# Side-chain replacements in a minibinder for isochorismatase

The starting design is a 77-residue minibinder that lies against a bacterial isochorismatase through a helix, a strand and a loop near its C-terminus.

Target sequence: MKLALLIIDMQKGLLQDHADPAQIHKACVHINHVASLLRSKNQPVIHVQDVEGSADLNDESLAIINEIQVEPGDLNIKKEASNSFWNTELEQLLNKHEVGLVIVAGFAAEHCVLFTYNGARERGFKTVILHNGIVAEQRETIGAMYRDRNLVSYPAVEFMVGEK

Starting design: GRVKLDKETQEMMKDVLSMIMKNIEKLKDYPPKELGVKLTDDKGNSVKVVIALDDDGDPAVTFDNNAEMTDDEDVLN

Structure prediction before any mutation:
């Protein structure tokens, strides 16, 4: 069964003044590690960018923050809704790569992360949240996500892909 | 597992464990400090997988019902 990492909305304009910098840093460290693991085994790493209401797709506020490592083989999805599957090519892209398990990370736990997690499950993907890989506007949302949703930690991903 | 998860969640657990067990011998070289796959069904029942070496140095998998994922912030600091 193949894996994919969805890195949701780690964008300059969305994160600025909306999340605790220490929380963002912790998420980036874990996201970058898991992304590197998946790349090493040719599993897809997909960056999702919210572009709702933007007239210029080159606007710097839409750009992925510098702390997230982006590599030439990574894939990109632009969306205009909280659910990254809604009116996008994401489902077709995951099916093209024969993905069975989707790892969801990024921002915000209250919105796009939650909606994309549910969107993936409703489409038949096995879906997990990356532990320490999500960012919330309100800290208590993190705990609720971990309590109520499927979770994977980076050491478990290491064993799933066979990389240390 | 001996947990009361729904059928869909049980099948997901089997698939996840199958992927992990293919590489389990690497545990001897790099035992995880905080292992977590935690699956939660629609009724709020959950199972956390704990993987470690047993007293003989062999990989062992245990299931912990309704366990929280522990804080692992220091693992990648």
């Amino acid at each position: 069964m193949k894996l994919a990492l969805l890195i949701i909305d780690m964008q300059k304009g969305l994160l600025q003044d909306h999340a605790d910098p220490a929380q963002i840093h912790k998420a980036c460290v874990h996201i970058n590690h898991v992304a590197s693991l998946l790349r090493s085994k040719n599993q897809p790493v997909i960056h999702v960018q919210d572009v709702e209401g933007s007239a210029d797709l080159n606007d710097e506020s839409l750009a992925i923050i510098n702390e997230i490592q982006v590599e030439p083989g990574d894939l990109n999805i632009k969306k205009e809704a909280s659910n990254s599957f809604w009116n996008t090519e994401l489902e077709q892209l995951l099916n093209k790569h024969e993905v069975g398990l989707v790892i969801v990370a990024g921002f915000a736990a209250e919105h796009c992360v939650l909606f994309t997690y549910n969107g993936a499950r409703e489409r038949g993907f096995k879906t997990v949240i990356l532990h320490n890989g999500i960012v919330a506007e309100q800290r208590e949302t993190i705990g609720a996500m971990y309590r109520d949703r499927n979770l994977v930690s980076y050491p478990a991903v290491e064993f799933m892909v066979g990389e240390k | 597992g001996r947990v009361k998860l729904d059928k869909e969640t049980q099948e997901m657990m089997k698939d996840v464990l199958s992927m992990i067990m293919k590489n389990i011998e690497k545990l001897k070289d790099y035992p995880p400090k905080e292992l977590g796959v935690k699956l939660t069904d629609d009724k709020g029942n959950s199972v956390k997988v704990v993987i470690a070496l047993d007293d003989d140095g062999d990989p062992a998998v245990t299931f912990d019902n309704n366990a929280e994922m522990t804080d692992d912030e220091d693992v990648l600091n």

The binder's first helix covers target Met1, Lys126, Phe159 and Met160. Its first strand forms backbone hydrogen bonds with target Leu151 and Ser153, while binder Leu76 rests among target Val29, His30, His33 and Tyr154.

All structures and binding effects here are computed, not measured. Each mutant is built from and compared with the reference, the best design so far. Replacements are always in the binder.

## Leu39 to Phe

What is the expected effect of Leu39 to Phe on binding?

Result: It is expected to enhance binding. This strand residue loses most of its contact with target Asn150, but neighboring binder residues Lys38 and Thr40 gain hydrogen bonds to the backbone of target Arg149, so the benefit may be indirect. Phe39 is carried forward.

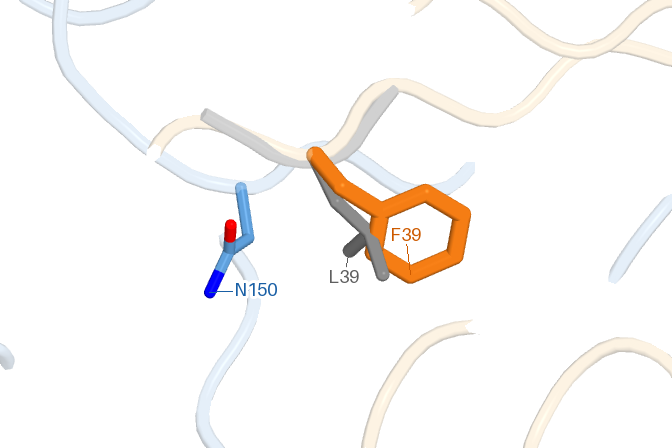
Leu39 to Phe beside target Asn150, with the old side chain gray, the new one orange and the target blue. Dashes in these pictures mark polar contacts in a single prediction; the text follows the consensus of the predictions, so the two can differ.

## Met12 to Phe, Phe39 to Gln, Asp42 to Gln

Do these replacements raise predicted binding?

Result: They don't; they lower it sharply. In the reference, Met12 touches target Lys126 and Asn150, Phe39 grazes that asparagine, and loop residue Asp42 forms a salt bridge with target Arg121. The mutant cannot be placed reliably, so its contacts offer no explanation.

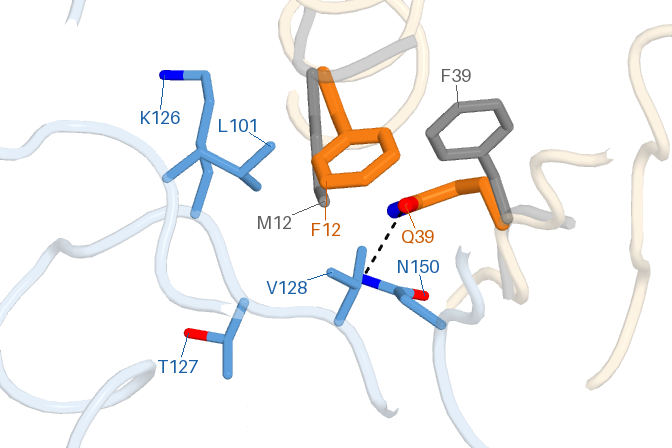
Met12 to Phe and Phe39 to Gln, with target Lys126, Val128 and Asn150.

## Met12 to Gly, Lys38 to Leu, Glu73 to Met

Is this combination expected to enhance or reduce affinity?

Result: It is expected to reduce it greatly. Gly12, lacking a side chain, only brushes target Lys126. Leu38 keeps the backbone pairing but loses hydrogen bonds to the backbone of target Tyr146, Arg147 and Arg149. Met73 loses a backbone hydrogen bond to target Asn132. Any of these losses could contribute.

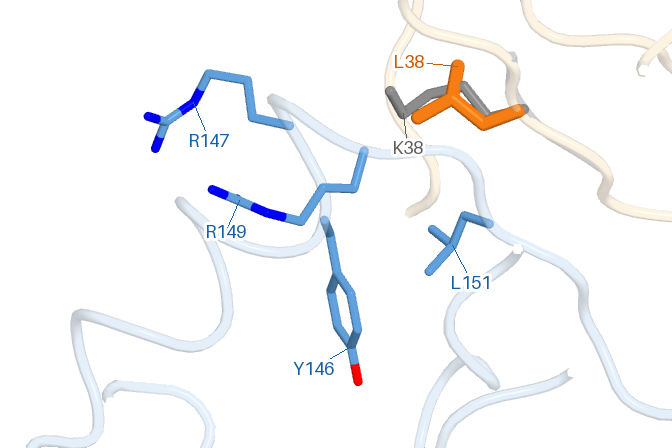
Lys38 to Leu, with target Tyr146, Arg147, Arg149 and Leu151.

## Asp74 to Val

With Asp74 to Val, is predicted binding increased, decreased or unchanged?

Result: About unchanged. In the loop, Asp74 touches target Ser153, Tyr154 and Pro155, and its backbone bonds to target His30 and Asn132. Valine keeps only the tyrosine contact, which suggests a tolerant position. The reference retains Asp74.

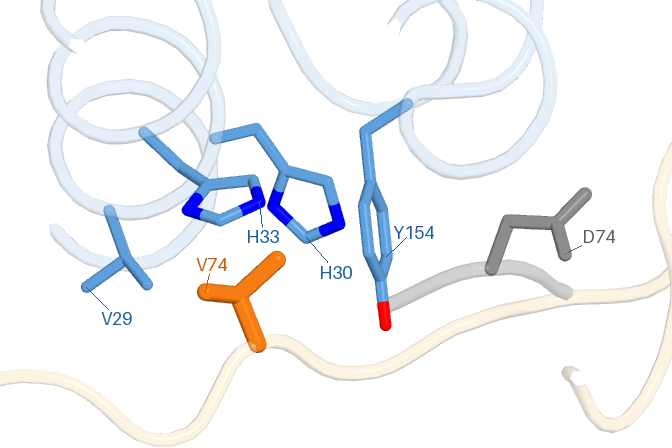
Asp74 to Val near target His30 and Tyr154, with the old binder overlaid on the new pose.

## Leu76 to Trp

How is Leu76 to Trp expected to affect binding?

Result: It is expected to diminish binding. Tryptophan still touches target Tyr154 but leaves target Val29, His30 and His33, and several backbone hydrogen bonds from the loop disappear. The large ring probably fits the leucine's site poorly and displaces the loop.

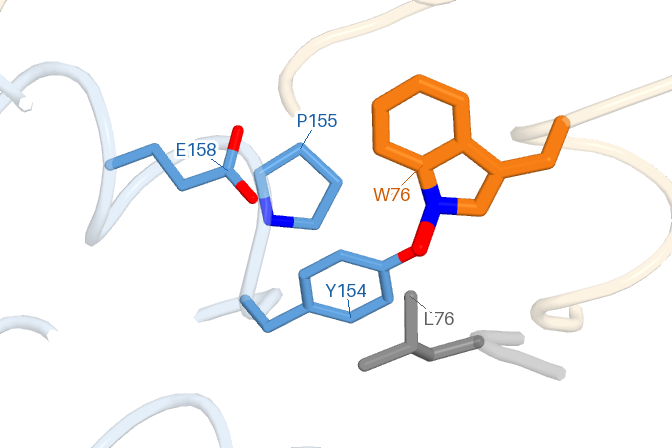
Leu76 to Trp near target Tyr154, Pro155 and Glu158, with the old binder overlaid on the new pose.

## Asp74 to Glu

Does Asp74 to Glu raise predicted binding?

Result: It doesn't; the prediction is roughly flat. The longer acid keeps its packing and gains a hydrogen bond to target His131, perhaps offsetting lost backbone bonds to target His30 and Asn132. Asp74 stays.

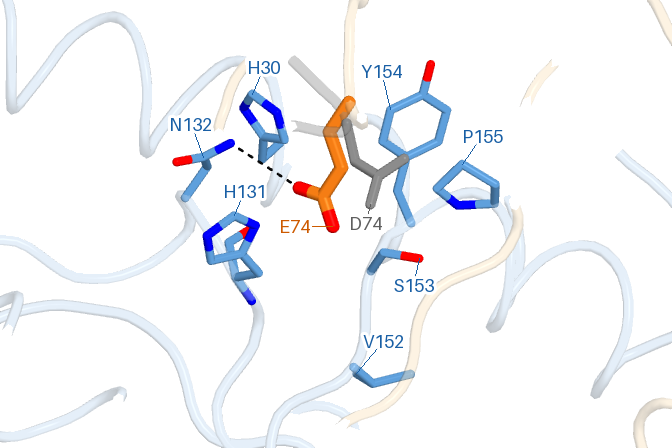
Asp74 to Glu, with target His30, His131, Asn132 and Tyr154.

## Ile20 to Tyr, Tyr30 to Glu

Is this pair expected to be affinity-enhancing or affinity-reducing?

Result: It is expected to be strongly reducing. On the helix, Tyr20 keeps target Met160 but trades target Phe159 for Ala156. Loop position 30 loses contact with target Lys164, and binder Asp42 loses its salt bridge. Tyrosine may suit this hydrophobic patch less well than isoleucine, though neither replacement is tested alone.

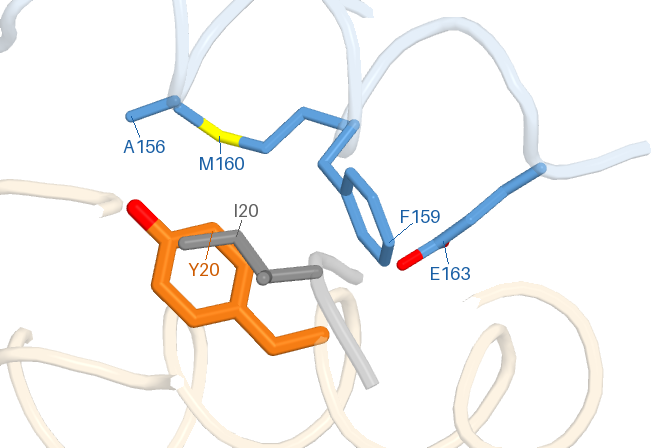
Ile20 to Tyr, with target Ala156, Phe159 and Met160.

## Met12 to Tyr, Thr40 to Glu

Do these replacements leave modelled binding increased, decreased or unchanged?

Result: Greatly decreased. Tyr12 touches target Leu101 instead of Asn150, and binder Asp15 loses its salt bridge to target Lys126. On the strand, Glu40 brings a negative charge close to target Asp148. Both bulk and repulsion are plausible causes.

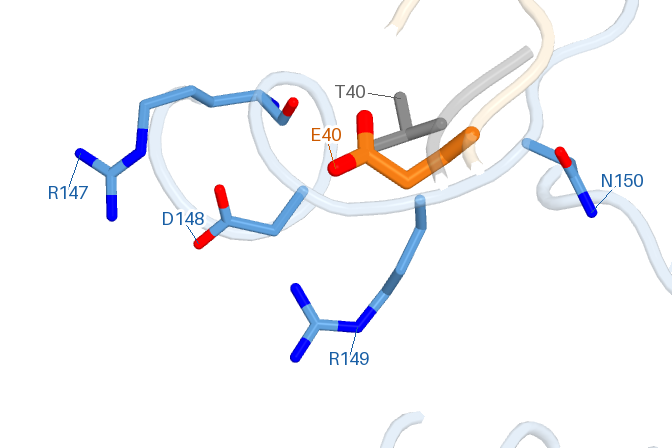
Thr40 to Glu, with target Asp148, Arg149 and Asn150.

## Met12 to Leu, Val37 to Ser, Asp74 to Val

What effect on binding is expected from this combination?

Result: Essentially none is expected. Leu12 adds contact with target Val128, polar Ser37 only skims target Val152, and Val74 shifts against target Val29, His30 and His33. Gains and losses may cancel, and the reference stands.

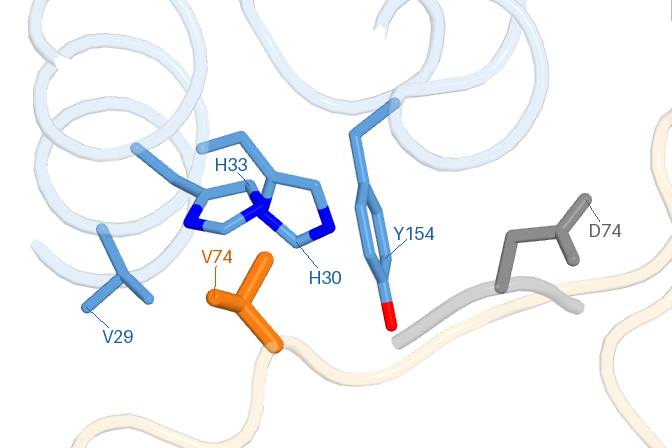
Asp74 to Val near target Val29, His30, His33 and Tyr154, with the old binder overlaid on the new pose.

## Ile24 to Val

Does Ile24 to Val raise computed binding?

Result: No, it stays about level. Either side chain only grazes target Phe159 from the helix, so trimming a carbon probably costs little. Ile24 stays.

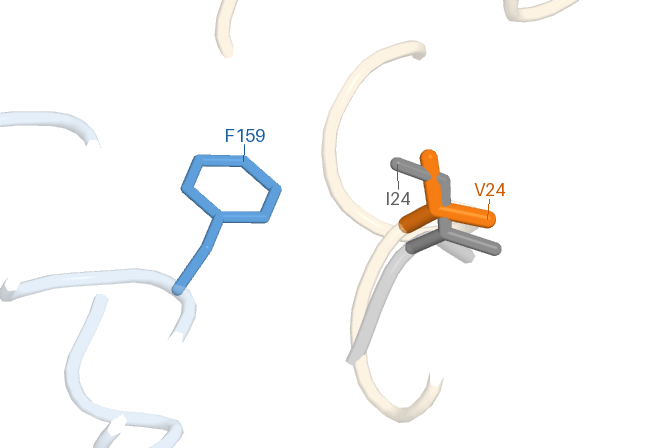
Ile24 to Val, with target Phe159.

## Met19 to Leu

Is Met19 to Leu expected to enhance or reduce affinity?

Result: It is expected to do neither. Leucine loses target Leu3 but still covers target Met1 and Met160, apparently enough hydrophobic contact for this helix position. Met19 stays.

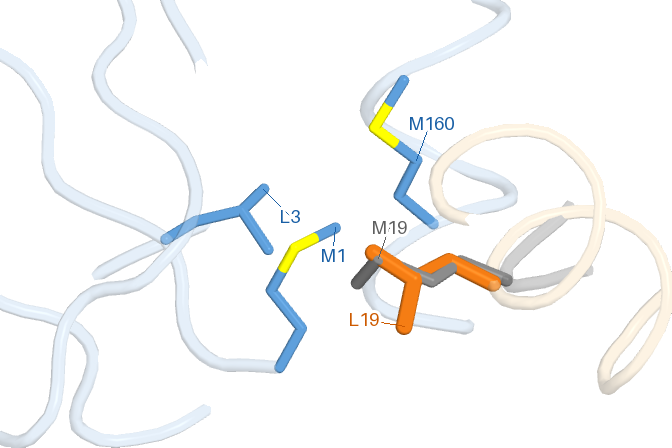
Met19 to Leu, with target Met1, Leu3 and Met160.

## Val37 to Ala, Asp71 to Glu

With this pair, is predicted binding increased, decreased or unchanged?

Result: Increased. Ala37 still touches target Val152. In the loop, Glu71 preserves a salt bridge with target Arg139 and a backbone bond to target Lys126, and also reaches target Ile142. Its extra length may help, but the replacements cannot be separated. Both are carried forward.

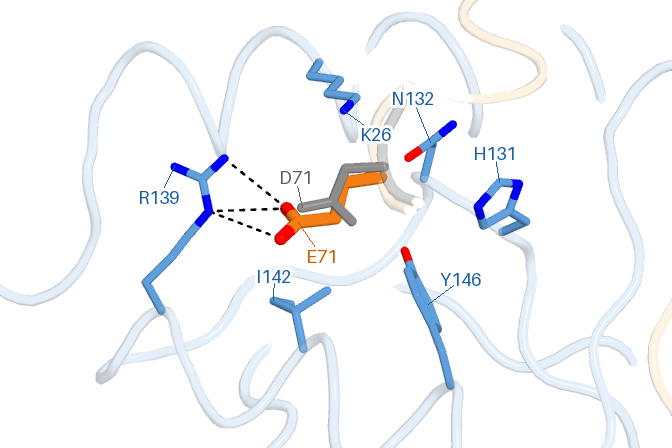
Asp71 to Glu, with target Lys26, Arg139 and Ile142.

## Ile20 to Glu

What is Ile20 to Glu expected to do to binding?

Result: It is expected to weaken binding. Glutamate touches target Ala156 and Phe159 but loses target Met160. A charged group on this nonpolar surface probably sheds water without finding a partner.

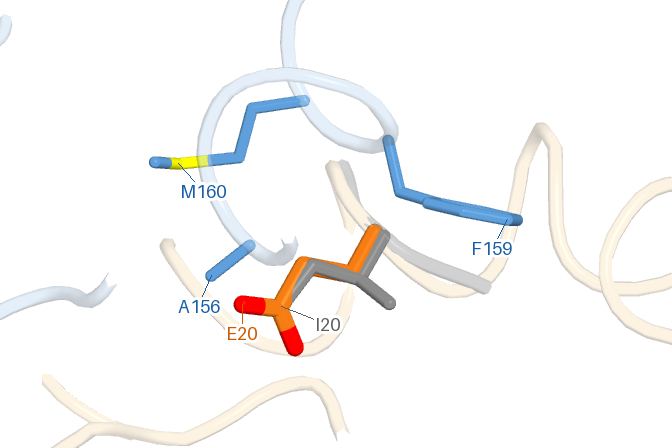
Ile20 to Glu, with target Ala156, Phe159 and Met160.

## Met12 to Leu, Asp15 to Ser, Pro32 to Lys

Do these replacements raise predicted binding?

Result: They do. Leu12 keeps the current reference's contacts with target Lys126, Val128 and Asn150, losing target Thr127. Ser15 gives up the salt bridge to target Lys126, and loop position 32 has no stable contact before or after. Binder Glu71 gains target Tyr146, but the contacts do not clearly explain the improvement. All three replacements are carried forward.

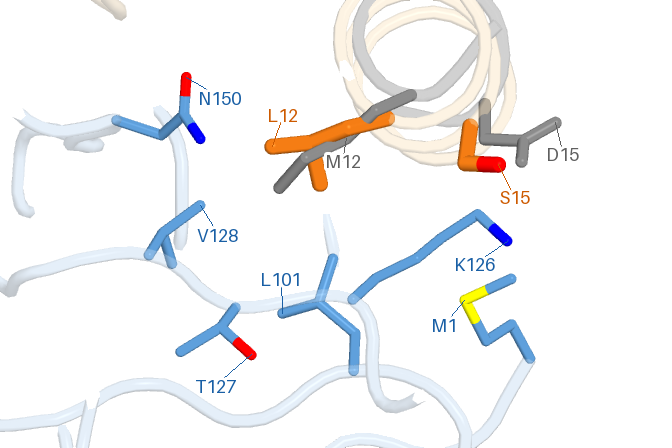
Met12 to Leu and Asp15 to Ser, with target Met1, Lys126, Val128 and Asn150.

## Lys33 to Asn, Glu73 to Asp, Leu76 to Arg

Are these loop replacements expected to enhance or reduce affinity?

Result: They are expected to reduce it. Asn33 loses a salt bridge with target Glu158, and Asp73 loses the backbone bond to target Asn132. Charged Arg76 vacates the leucine's site, only brushing target Tyr154. This echoes the tryptophan mutant, although any of the three could contribute.

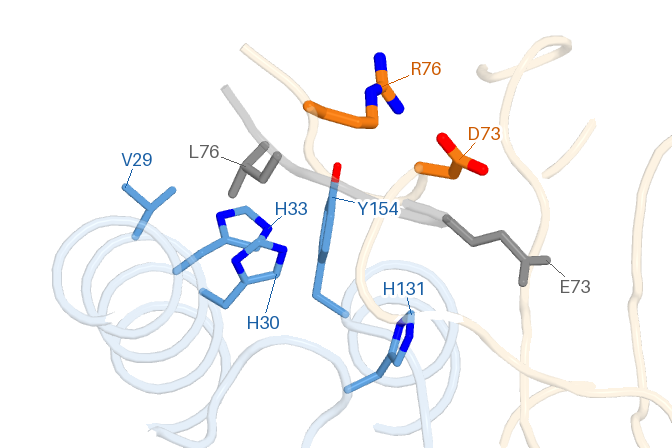
Leu76 to Arg and Glu73 to Asp, with target His30, His33, His131 and Tyr154.

## Met69 to Phe

Does Met69 to Phe leave predicted binding increased, decreased or unchanged?

Result: About unchanged. Both side chains rest against target His131 and Leu151, so this loop position seems to accept either hydrophobic shape. Met69 stays.

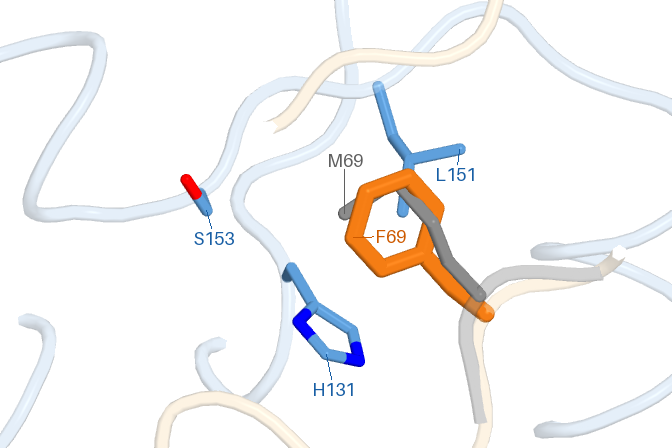
Met69 to Phe, with target His131, Leu151 and Ser153.

## What this target wants from a binder

The best design overall combines Met12 to Leu, Asp15 to Ser, Pro32 to Lys, Val37 to Ala, Leu39 to Phe and Asp71 to Glu. Its interface is confidently modelled, and it is predicted to bind far better than the start.

Final design: GRVKLDKETQELMKSVLSMIMKNIEKLKDYPKKELGAKFTDDKGNSVKVVIALDDDGDPAVTFDNNAEMTEDEDVLN

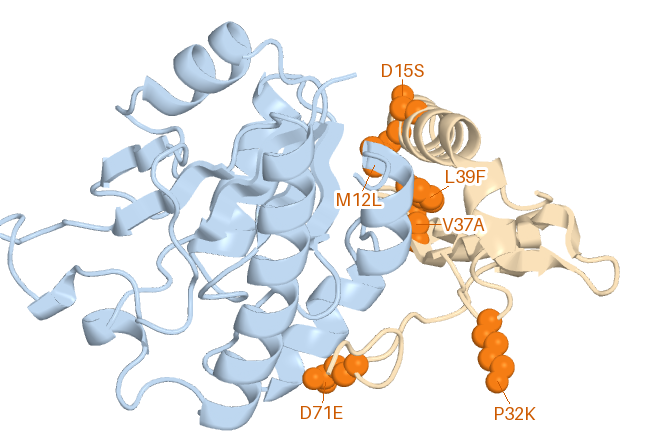
The final complex, with the target pale blue, the binder pale orange and side chains that differ from the start as orange spheres.

On the binder's helix, the predictions favor medium-sized hydrophobic side chains: leucine or methionine at 12 and 19, and isoleucine at 20 against target Phe159 and Met160. Along the strand, the favored design pairs its backbone with the target through Gly36 and Lys38, with alanine at 37, a hydrogen-bonding lysine side chain at 38, phenylalanine at 39 and neutral threonine at 40. In the loops, Leu76 fills the site beside target Tyr154, while binder Lys33, Asp42 and Glu71 meet opposite charges on target Glu158, Arg121 and Arg139, respectively. Binder positions 24, 69 and 74 tolerate the alternatives tried.

The predictions most directly disfavor glutamate at 20 and tryptophan at 76. With less certainty, because the evidence comes from combined replacements, they also argue against glycine or aromatic rings at 12, tyrosine at 20, leucine at 38, arginine at 76, removal of the charges at 33 and 42, and an acid at 40 beside target Asp148.